# Reading side-chain substitutions in a minibinder interface

The starting design is a helical, 74-residue minibinder set against a nuclear transport factor 2 family protein from Pseudomonadota. Every structure and binding effect described here is computed, not measured.

Target sequence: MMLVLLLAVATEAATAQPMQKAATLPSPDADKAAAIASVHAALAGISARDKRAVLAQMRPVGTATAVMEKADGTVTIRNADWNAYAGSDPGPERYEERMPDPKVEIEGAMATVSGRYTFSIDGKLGHCGFQRFDLVRDEGRWKIQNVTWSVRTWGCES

Starting binder sequence: FDILMDEEQKGLTKADKEEYSRIYDKAIDAGASPSDMLFGDDKAILKSAAKGIGENDPDFKRLKELVKKMKAAQ

Here is the predicted structure of the unmutated complex.
């Protein structure tokens, strides 16, 4: 019965397919780097005042929340809409946003990227704070689903 | 990740935004509070700018007009 031996050999060859197809996912370190790269691309878009570059890193619908902190302890919460952002024309100011020490956590198709940031306007520090990005894997790419950031104008040195 | 600043200025023309930016920089250089200038209501913006560039400065009078226009669009 030569057919049974051929099936056994074919079974050994089949062991490579599911595991090799699953290897289209990046290694854990490469996946973390990709999540950080998506966030840094959005921040580079902010700095360049390039709204299309920013929106390219984002889900079509998501949340953006600013937590504005005054030195007297007053807190104001503001929400932004992707569509309102897309429709606004930038002013003449030059921006630079930096988040040099991002932390990243990945669980399956969900990631968080967070860290302290500084925001400069025309070469002078404007504000700083902490920001956290919620990302999802969308068609093989990390996309920002939500971002929450604090805003303050003190304690920006560290 | 501040995407709110463009929304705050949606009522301004391109020329208005250029004037606002120049007056903002002047005020900050003269000691105005970035917190008040960026996130304050109209009173806080103008109070902070007055400490920096003074109420009699023509730029302060122009800033009052620009802030009024910005806030009316909100």
């Amino acid at each position: 019965m030569m057919l049974v031996l051929l099936l056994a050999v074919a079974t050994e060859a089949a062991t490579a397919q599911p595991m090799q197809k699953a290897a289209t996912l990046p290694s854990p370190d490469a996946d973390k780097a990709a999540a950080i790269a998506s966030v840094h691309a959005a921040l580079a878009g902010i700095s360049a005042r390039d709204k299309r570059a920013v929106l390219a890193q984002m889900r079509p619908v998501g949340t953006a929340t600013a937590v504005m902190e005054k030195a007297d302890g007053t807190v104001t919460i503001r929400n932004a809409d992707w569509n309102a952002y897309a429709g606004s024309d930038p002013g003449p100011e030059r921006y630079e946003e930096r988040m040099p020490d991002p932390k990243v956590e990945i669980e399956g198709a969900m990631a968080t990227v967070s860290g302290r940031y500084t925001f400069s306007i025309d070469g002078k520090l404007g504000h700083c704070g902490f920001q956290r990005f919620d990302l999802v894997r969308d068609e093989g790419r990390w996309k920002i689903q939500n971002v929450t950031w604090s805003v303050r104008t003190w304690g920006c040195e560290s | 990740f501040d995407i709110l600043m463009d929304e705050e200025q949606k009522g301004l023309t391109k020329a208005d935004k250029e004037e606002y930016s120049r007056i903002y920089d002047k005020a900050i250089d003269a000691g105005a509070s970035p917190s008040d200038m960026l996130f304050g209501d109209d009173k806080a913006i103008l109070k902070s700018a007055a400490k920096g560039i003074g109420e009699n400065d023509p730029d302060f009078k122009r800033l009052k007009e620009l802030v009024k226009k910005m806030k009316a669009a909100q």

The binder's N-terminal loop places Phe1 among hydrophobic target side chains. Helix 1 adds nonpolar contacts and salt bridges, helix 2 runs beside target residues Asp89 to Glu93, and helix 3 rests against the target's strands. This design is the first running best, and each round modifies whichever design then holds that place.

## Round 1: D2G

Binder Asp2, in the N-terminal loop, lies against target Phe119 and His127. There is reason to expect that D2G makes binding weaker, so Asp2 stays. The variant cannot be placed reliably; glycine may forfeit those contacts and loosen the loop.

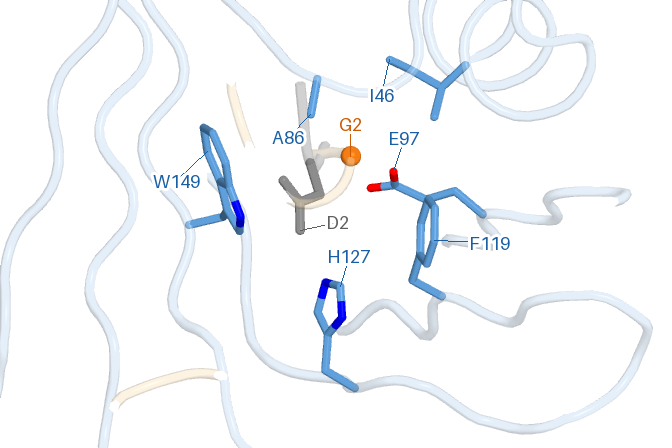
D2G, with the old side chain in gray, the new residue in orange, and target residues including Phe119 and His127 in blue. Throughout, dashed lines are the polar contacts of just the one model drawn; the discussion ignores those that don't recur across predictions.

## Round 2: F1M

Binder Phe1 touches target Ile46, Val54, Met58, Phe133, Val147 and Trp149, with backbone hydrogen bonds to Glu97 and Gln131. If F1M is introduced, binding is predicted to weaken, and it is dropped. No dependable pose emerges, but flexible methionine probably fills this pocket less well than a ring.

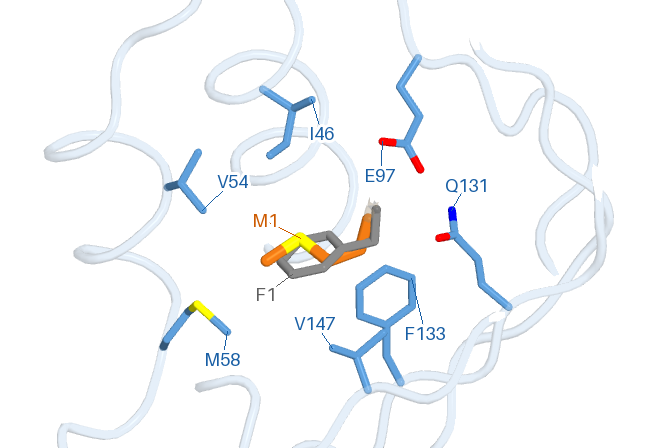
F1M with target Ile46, Val54, Met58 and Phe133.

## Round 3: F1M and D2R

F1M now accompanies D2R, replacing the binder aspartate beside target Phe119 and His127. Set against the running best, this variant is a far weaker predicted binder and is discarded. Its placement is uncertain, though the milder loss with F1M alone suggests that arginine adds a penalty.

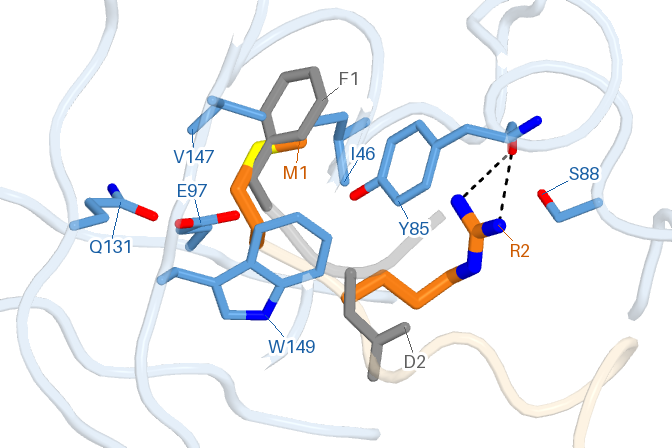
F1M and D2R with target Ile46, Glu97 and Trp149.

## Round 4: D6I

Binder Asp6, in helix 1, forms salt bridges with target Arg49 and Lys51 and touches Pro90. Introduced into the binder, D6I compromises predicted affinity and is not kept. Its contacts are unresolved, but losing the negative charge is a likely cause.

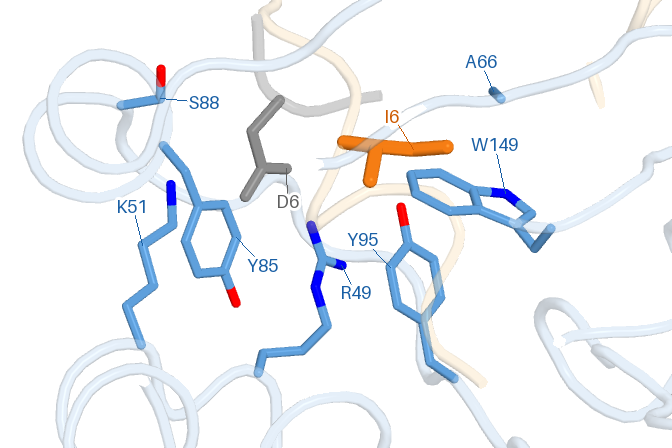
D6I laid onto the earlier design's pose, with target Arg49 and Lys51.

## Round 5: D2I and D29Q

Binder Asp2 meets target Phe119 and His127, while Asp29 in helix 2 pairs with target Lys124. Together, D2I and D29Q are expected to weaken binding, so both aspartates remain. Without a trustworthy pose or either substitution alone, the loss cannot be assigned.

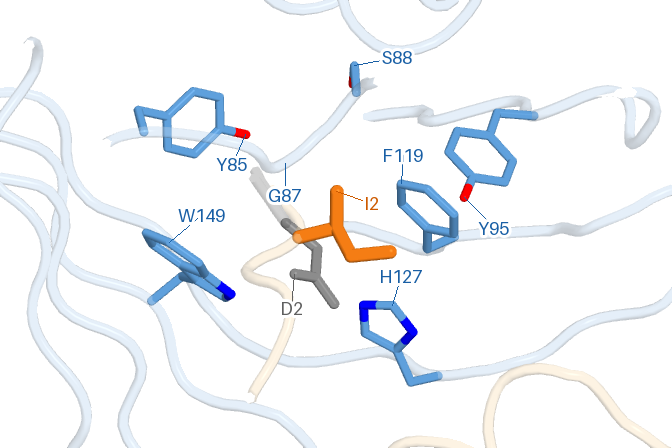
D2I with target Tyr95, Phe119 and His127.

## Round 6: F1K

F1K replaces the binder ring that contacts target Ile46, Phe133 and Trp149. With this substitution, modelled binding weakens greatly, and Phe1 stays. The arrangement is unclear, but burying a charge among nonpolar side chains is probably costly.

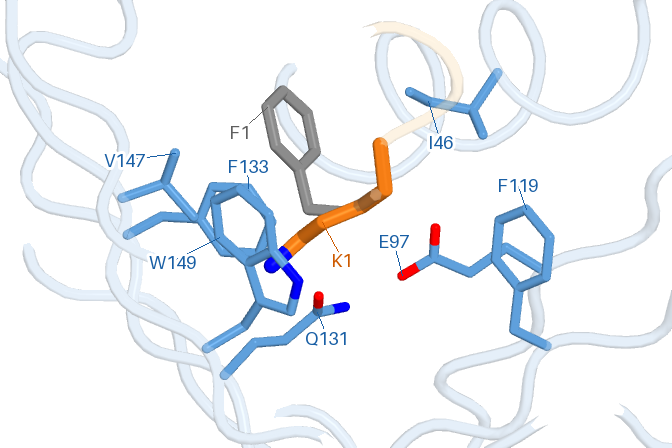
F1K laid onto the earlier design's pose, with target Ile46, Phe133 and Trp149.

## Round 7: F1Y and Y24I

F1Y adds a hydroxyl to the binder's pocket ring, and Y24I replaces a helix 2 tyrosine that only grazes target Ile121. The variant is a much weaker predicted binder than the running best and is set aside. It has no convincing pose. The pocket may tolerate a hydroxyl poorly, although neither substitution is tested alone.

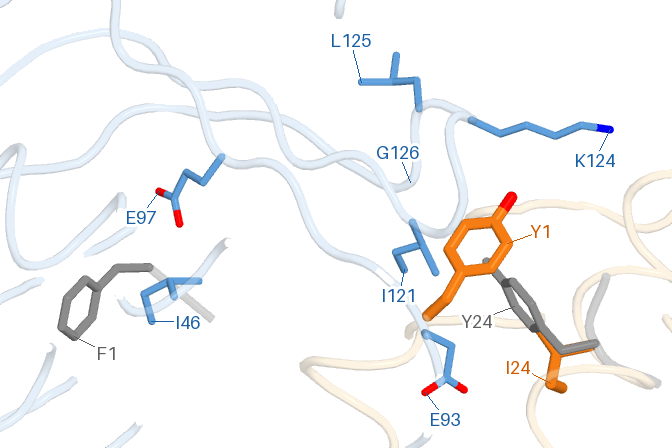
F1Y and Y24I laid onto the earlier design's pose, with target Ile46, Glu97 and Ile121.

## Round 8: L38I

Binder Leu38, in helix 3, leans on target Ile121. L38I conserves predicted affinity, leaving the running best unchanged. Isoleucine touches the same target residue, so the two isomers appear interchangeable here.

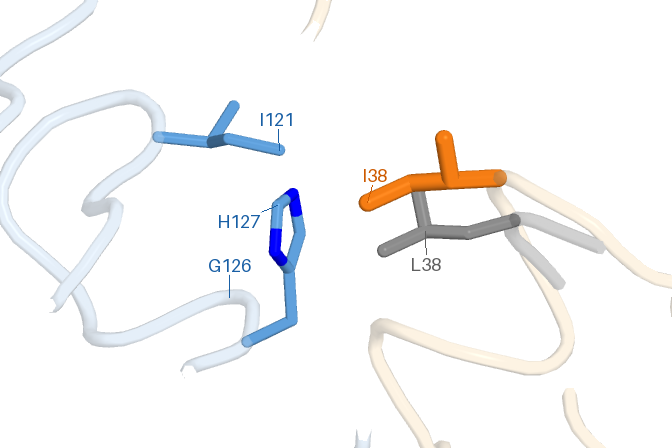
L38I with target Ile121, Gly126 and His127.

## Round 9: D25V

Binder Asp25, in helix 2, sits near another negative charge, target Asp122. There is reason to expect that D25V weakens binding, and it is dropped. No reliable pose is available, and the original contacts do not explain the loss. Valine's low helix propensity may outweigh any relief of repulsion.

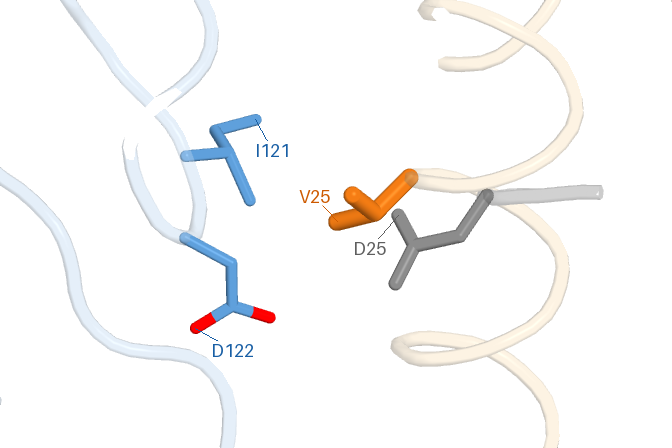
D25V with target Ile121 and Asp122.

## Round 10: F39D

Binder Phe39, in helix 3, contacts target Met68, His127 and Val151. If F39D is introduced, binding is predicted to stay about the same, so Phe39 is retained.

Asp39 makes a salt bridge with target Lys70 and a backbone hydrogen bond to Arg78. Binder Asp36 also pairs with Lys70, while binder Glu7 and Leu38 reach target Ala84 and His127, respectively. These gains plausibly offset the lost aromatic packing.

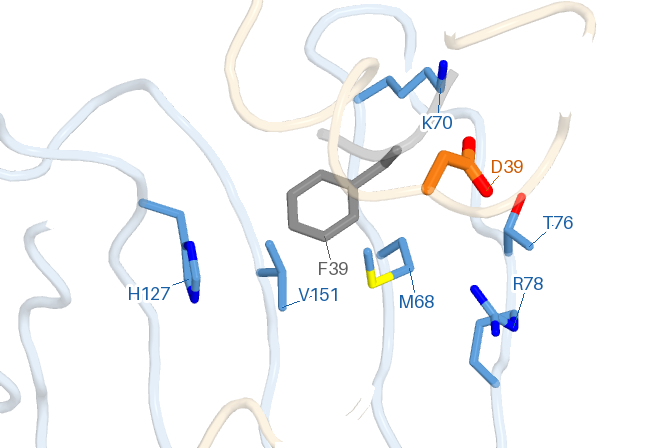
F39D with target Met68, Lys70, Arg78 and His127.

## Round 11: D6G

D6G removes the binder side chain that pairs with target Arg49 and Lys51. Set against the running best, the variant is computed to bind far more weakly and is rejected. Its position is uncertain, but glycine may destabilize helix 1 as well as erasing the salt bridges.

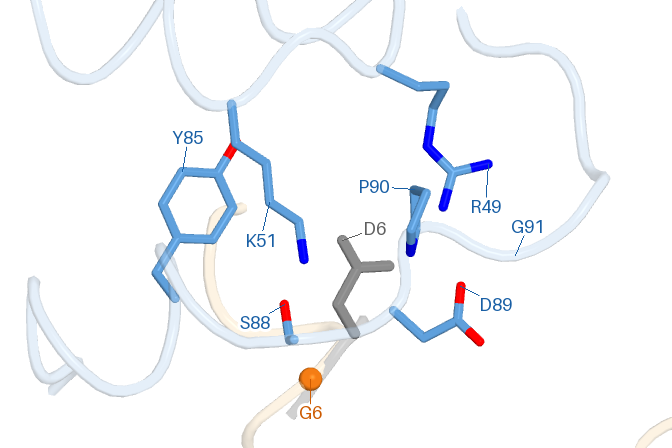
D6G with target Arg49, Lys51 and Pro90.

## Round 12: I3D

Binder Ile3, in helix 1, nestles against target Ala80, Trp82 and Tyr85. Introduced into the binder, I3D severely compromises predicted affinity, so Ile3 stays. No clear binding mode results; a carboxylate presumably suits this nonpolar patch poorly.

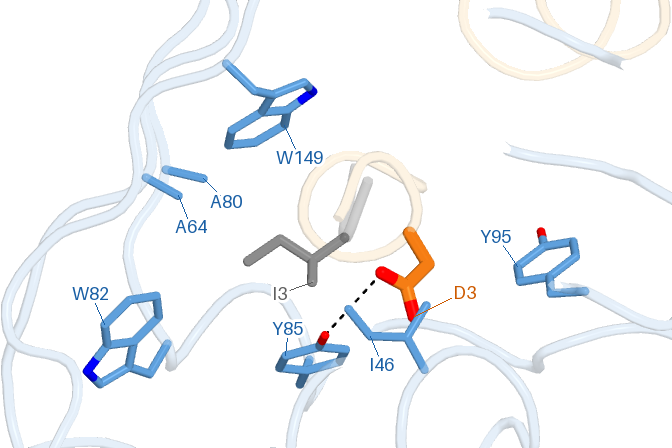
I3D with target Ala80, Trp82 and Tyr85.

## Round 13: K17L

Binder Lys17, in helix 2, hydrogen-bonds to the backbone of target Asp89 and touches Gly91. K17L is expected to make binding much weaker and is discarded. The new contacts are unknown, but leucine's side chain cannot donate that hydrogen bond, which may tether the helix to the target loop.

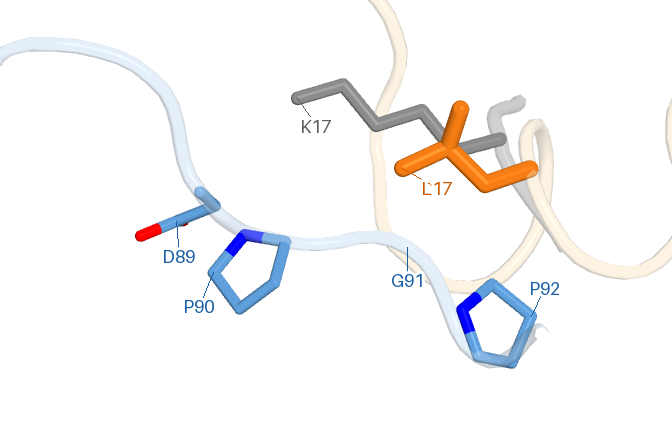
K17L with target Asp89, Pro90 and Gly91.

## Round 14: D2L and D6E

Binder Asp2 adjoins target Phe119 and His127, and binder Asp6 bridges to target Arg49 and Lys51. If D2L and D6E are introduced, predicted binding weakens, and neither is kept. The geometry remains unsettled. Glutamate preserves the charge, so its extra length, the change at position 2, or both could be responsible.

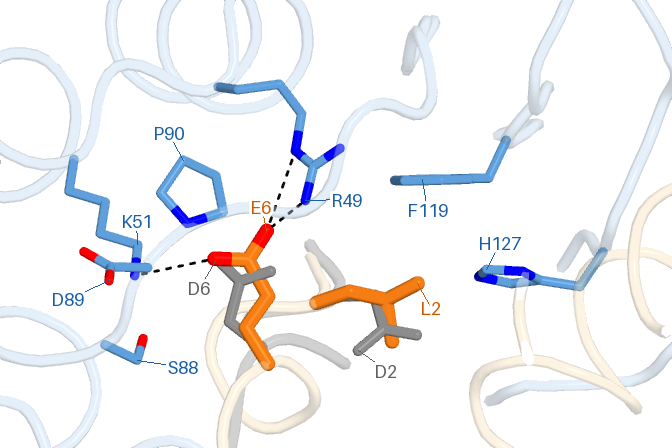
D2L and D6E with target Arg49, Lys51, Phe119 and His127.

## Round 15: P34K

Binder Pro34, in helix 3, only brushes target Gly126 and Thr153. The P34K variant is a stronger predicted binder and becomes the running best. Lys34 hydrogen-bonds to the backbone of target Leu125 and settles against Gly126 and Thr153. The gain probably reflects lysine's reach and its ability to donate hydrogen bonds, which proline lacks.

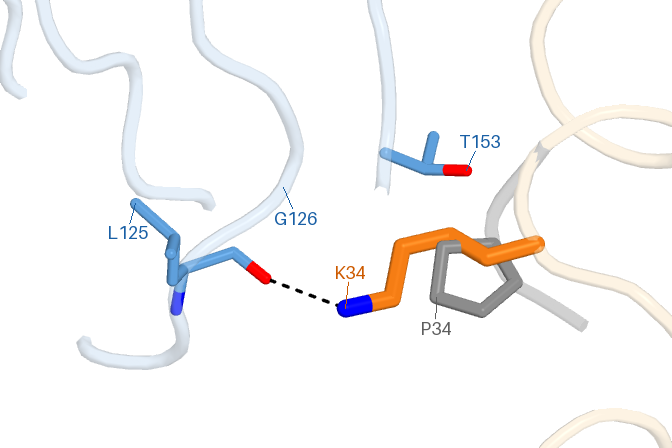
P34K with target Leu125, Gly126 and Thr153.

## Round 16: Y24R

In the running best, binder Tyr24 has no lasting contact with the target. Introduced here, Y24R improves predicted affinity and is carried forward with P34K. Arg24 forms a salt bridge with target Glu93. Binder Leu38 gains contact with target Gly126, while binder Met5 loses target Tyr95. The new charge pair likely puts an underused position to work.

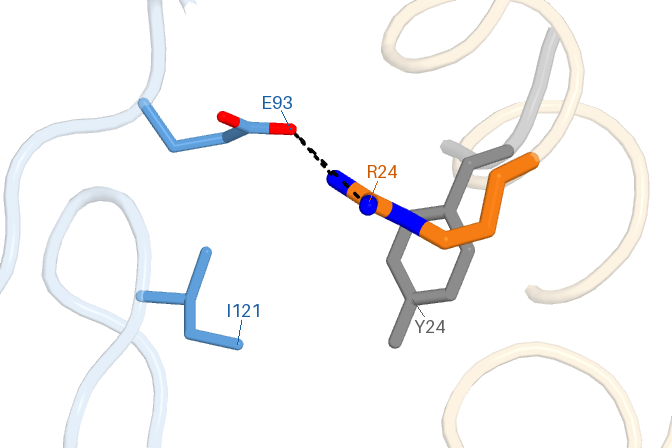
Y24R with target Glu93 and Ile121.

## Round 17: S35H and L38W

In helix 3, binder Ser35 touches target Thr153, and binder Leu38 touches target Ile121 and Gly126. There is reason to expect that S35H with L38W makes binding neither stronger nor weaker, so the pair is not adopted.

His35 contacts target Lys70 and Thr153, and Trp38 contacts target Glu93 and Ile121. Binder Met5 gains target Tyr95 and Phe119, but binder Asp2 and Ile3 lose packing against target His127 and Ile46, respectively. Gains and losses may cancel.

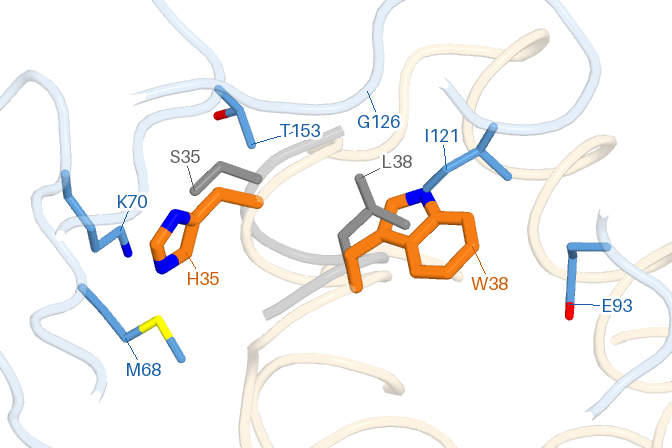
S35H and L38W with target Lys70, Glu93, Ile121 and Thr153.

## Round 18: E7I and E19D

Binder Glu7, in helix 1, now rests on target Ala84, while binder Glu19 in helix 2 makes no consistent target contact. If E7I and E19D are introduced, binding is predicted to improve, and both are kept.

Ile7 covers target Ala84 and Tyr85, whereas Asp19 still has no regular partner. Binder Ile3 loses target Ile46 and Ala80, and binder Leu4 also loses Ala80. Added nonpolar packing at position 7 is a plausible explanation, but the two substitutions are not separated.

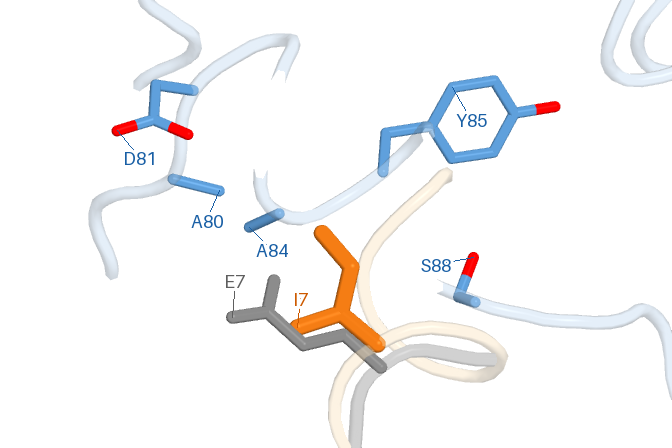
E7I with target Ala80, Ala84 and Tyr85.

## What the target wants from a binder

The overall best design carries E7I, E19D, Y24R and P34K, and its predicted binding is far better than that of the start.

Final binder sequence: FDILMDIEQKGLTKADKEDYSRIRDKAIDAGASKSDMLFGDDKAILKSAAKGIGENDPDFKRLKELVKKMKAAQ

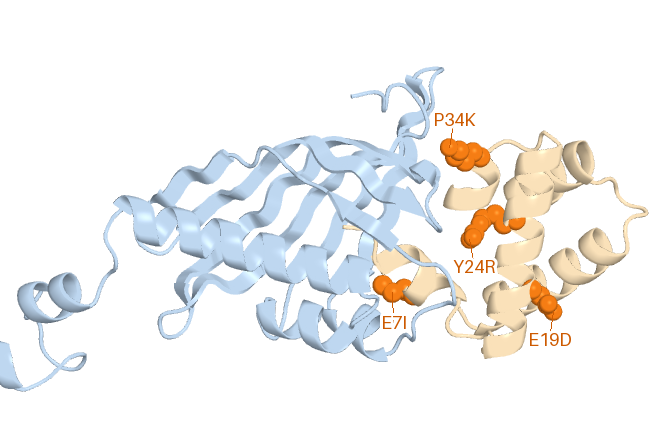
The final complex, with the target pale blue, the binder pale orange, and side chains that differ from the start as orange spheres.

The predictions favor an N-terminal anchor, with binder Phe1 in the hydrophobic pocket and Ile3 against target Trp82 and Tyr85. They also favor binder Asp6 facing target Arg49 and binder Lys17 reaching the backbone of target Asp89. Every variant that replaces binder Asp2 fares worse.

Around this core, the predictions favor long, basic binder side chains: arginine at 24 for target Glu93 and lysine at 34 for the backbone of target Leu125. Isoleucine at 7 appears to suit target Ala84 and Tyr85, though it is tested only alongside E19D. Binder positions 38 and 39 accept the alternatives tried without a clear gain.

The changes to avoid, on these predictions, are lysine or methionine at binder position 1, an acid at 3, glycine at 2 or 6, and nonpolar replacements at 6, 17 or 25.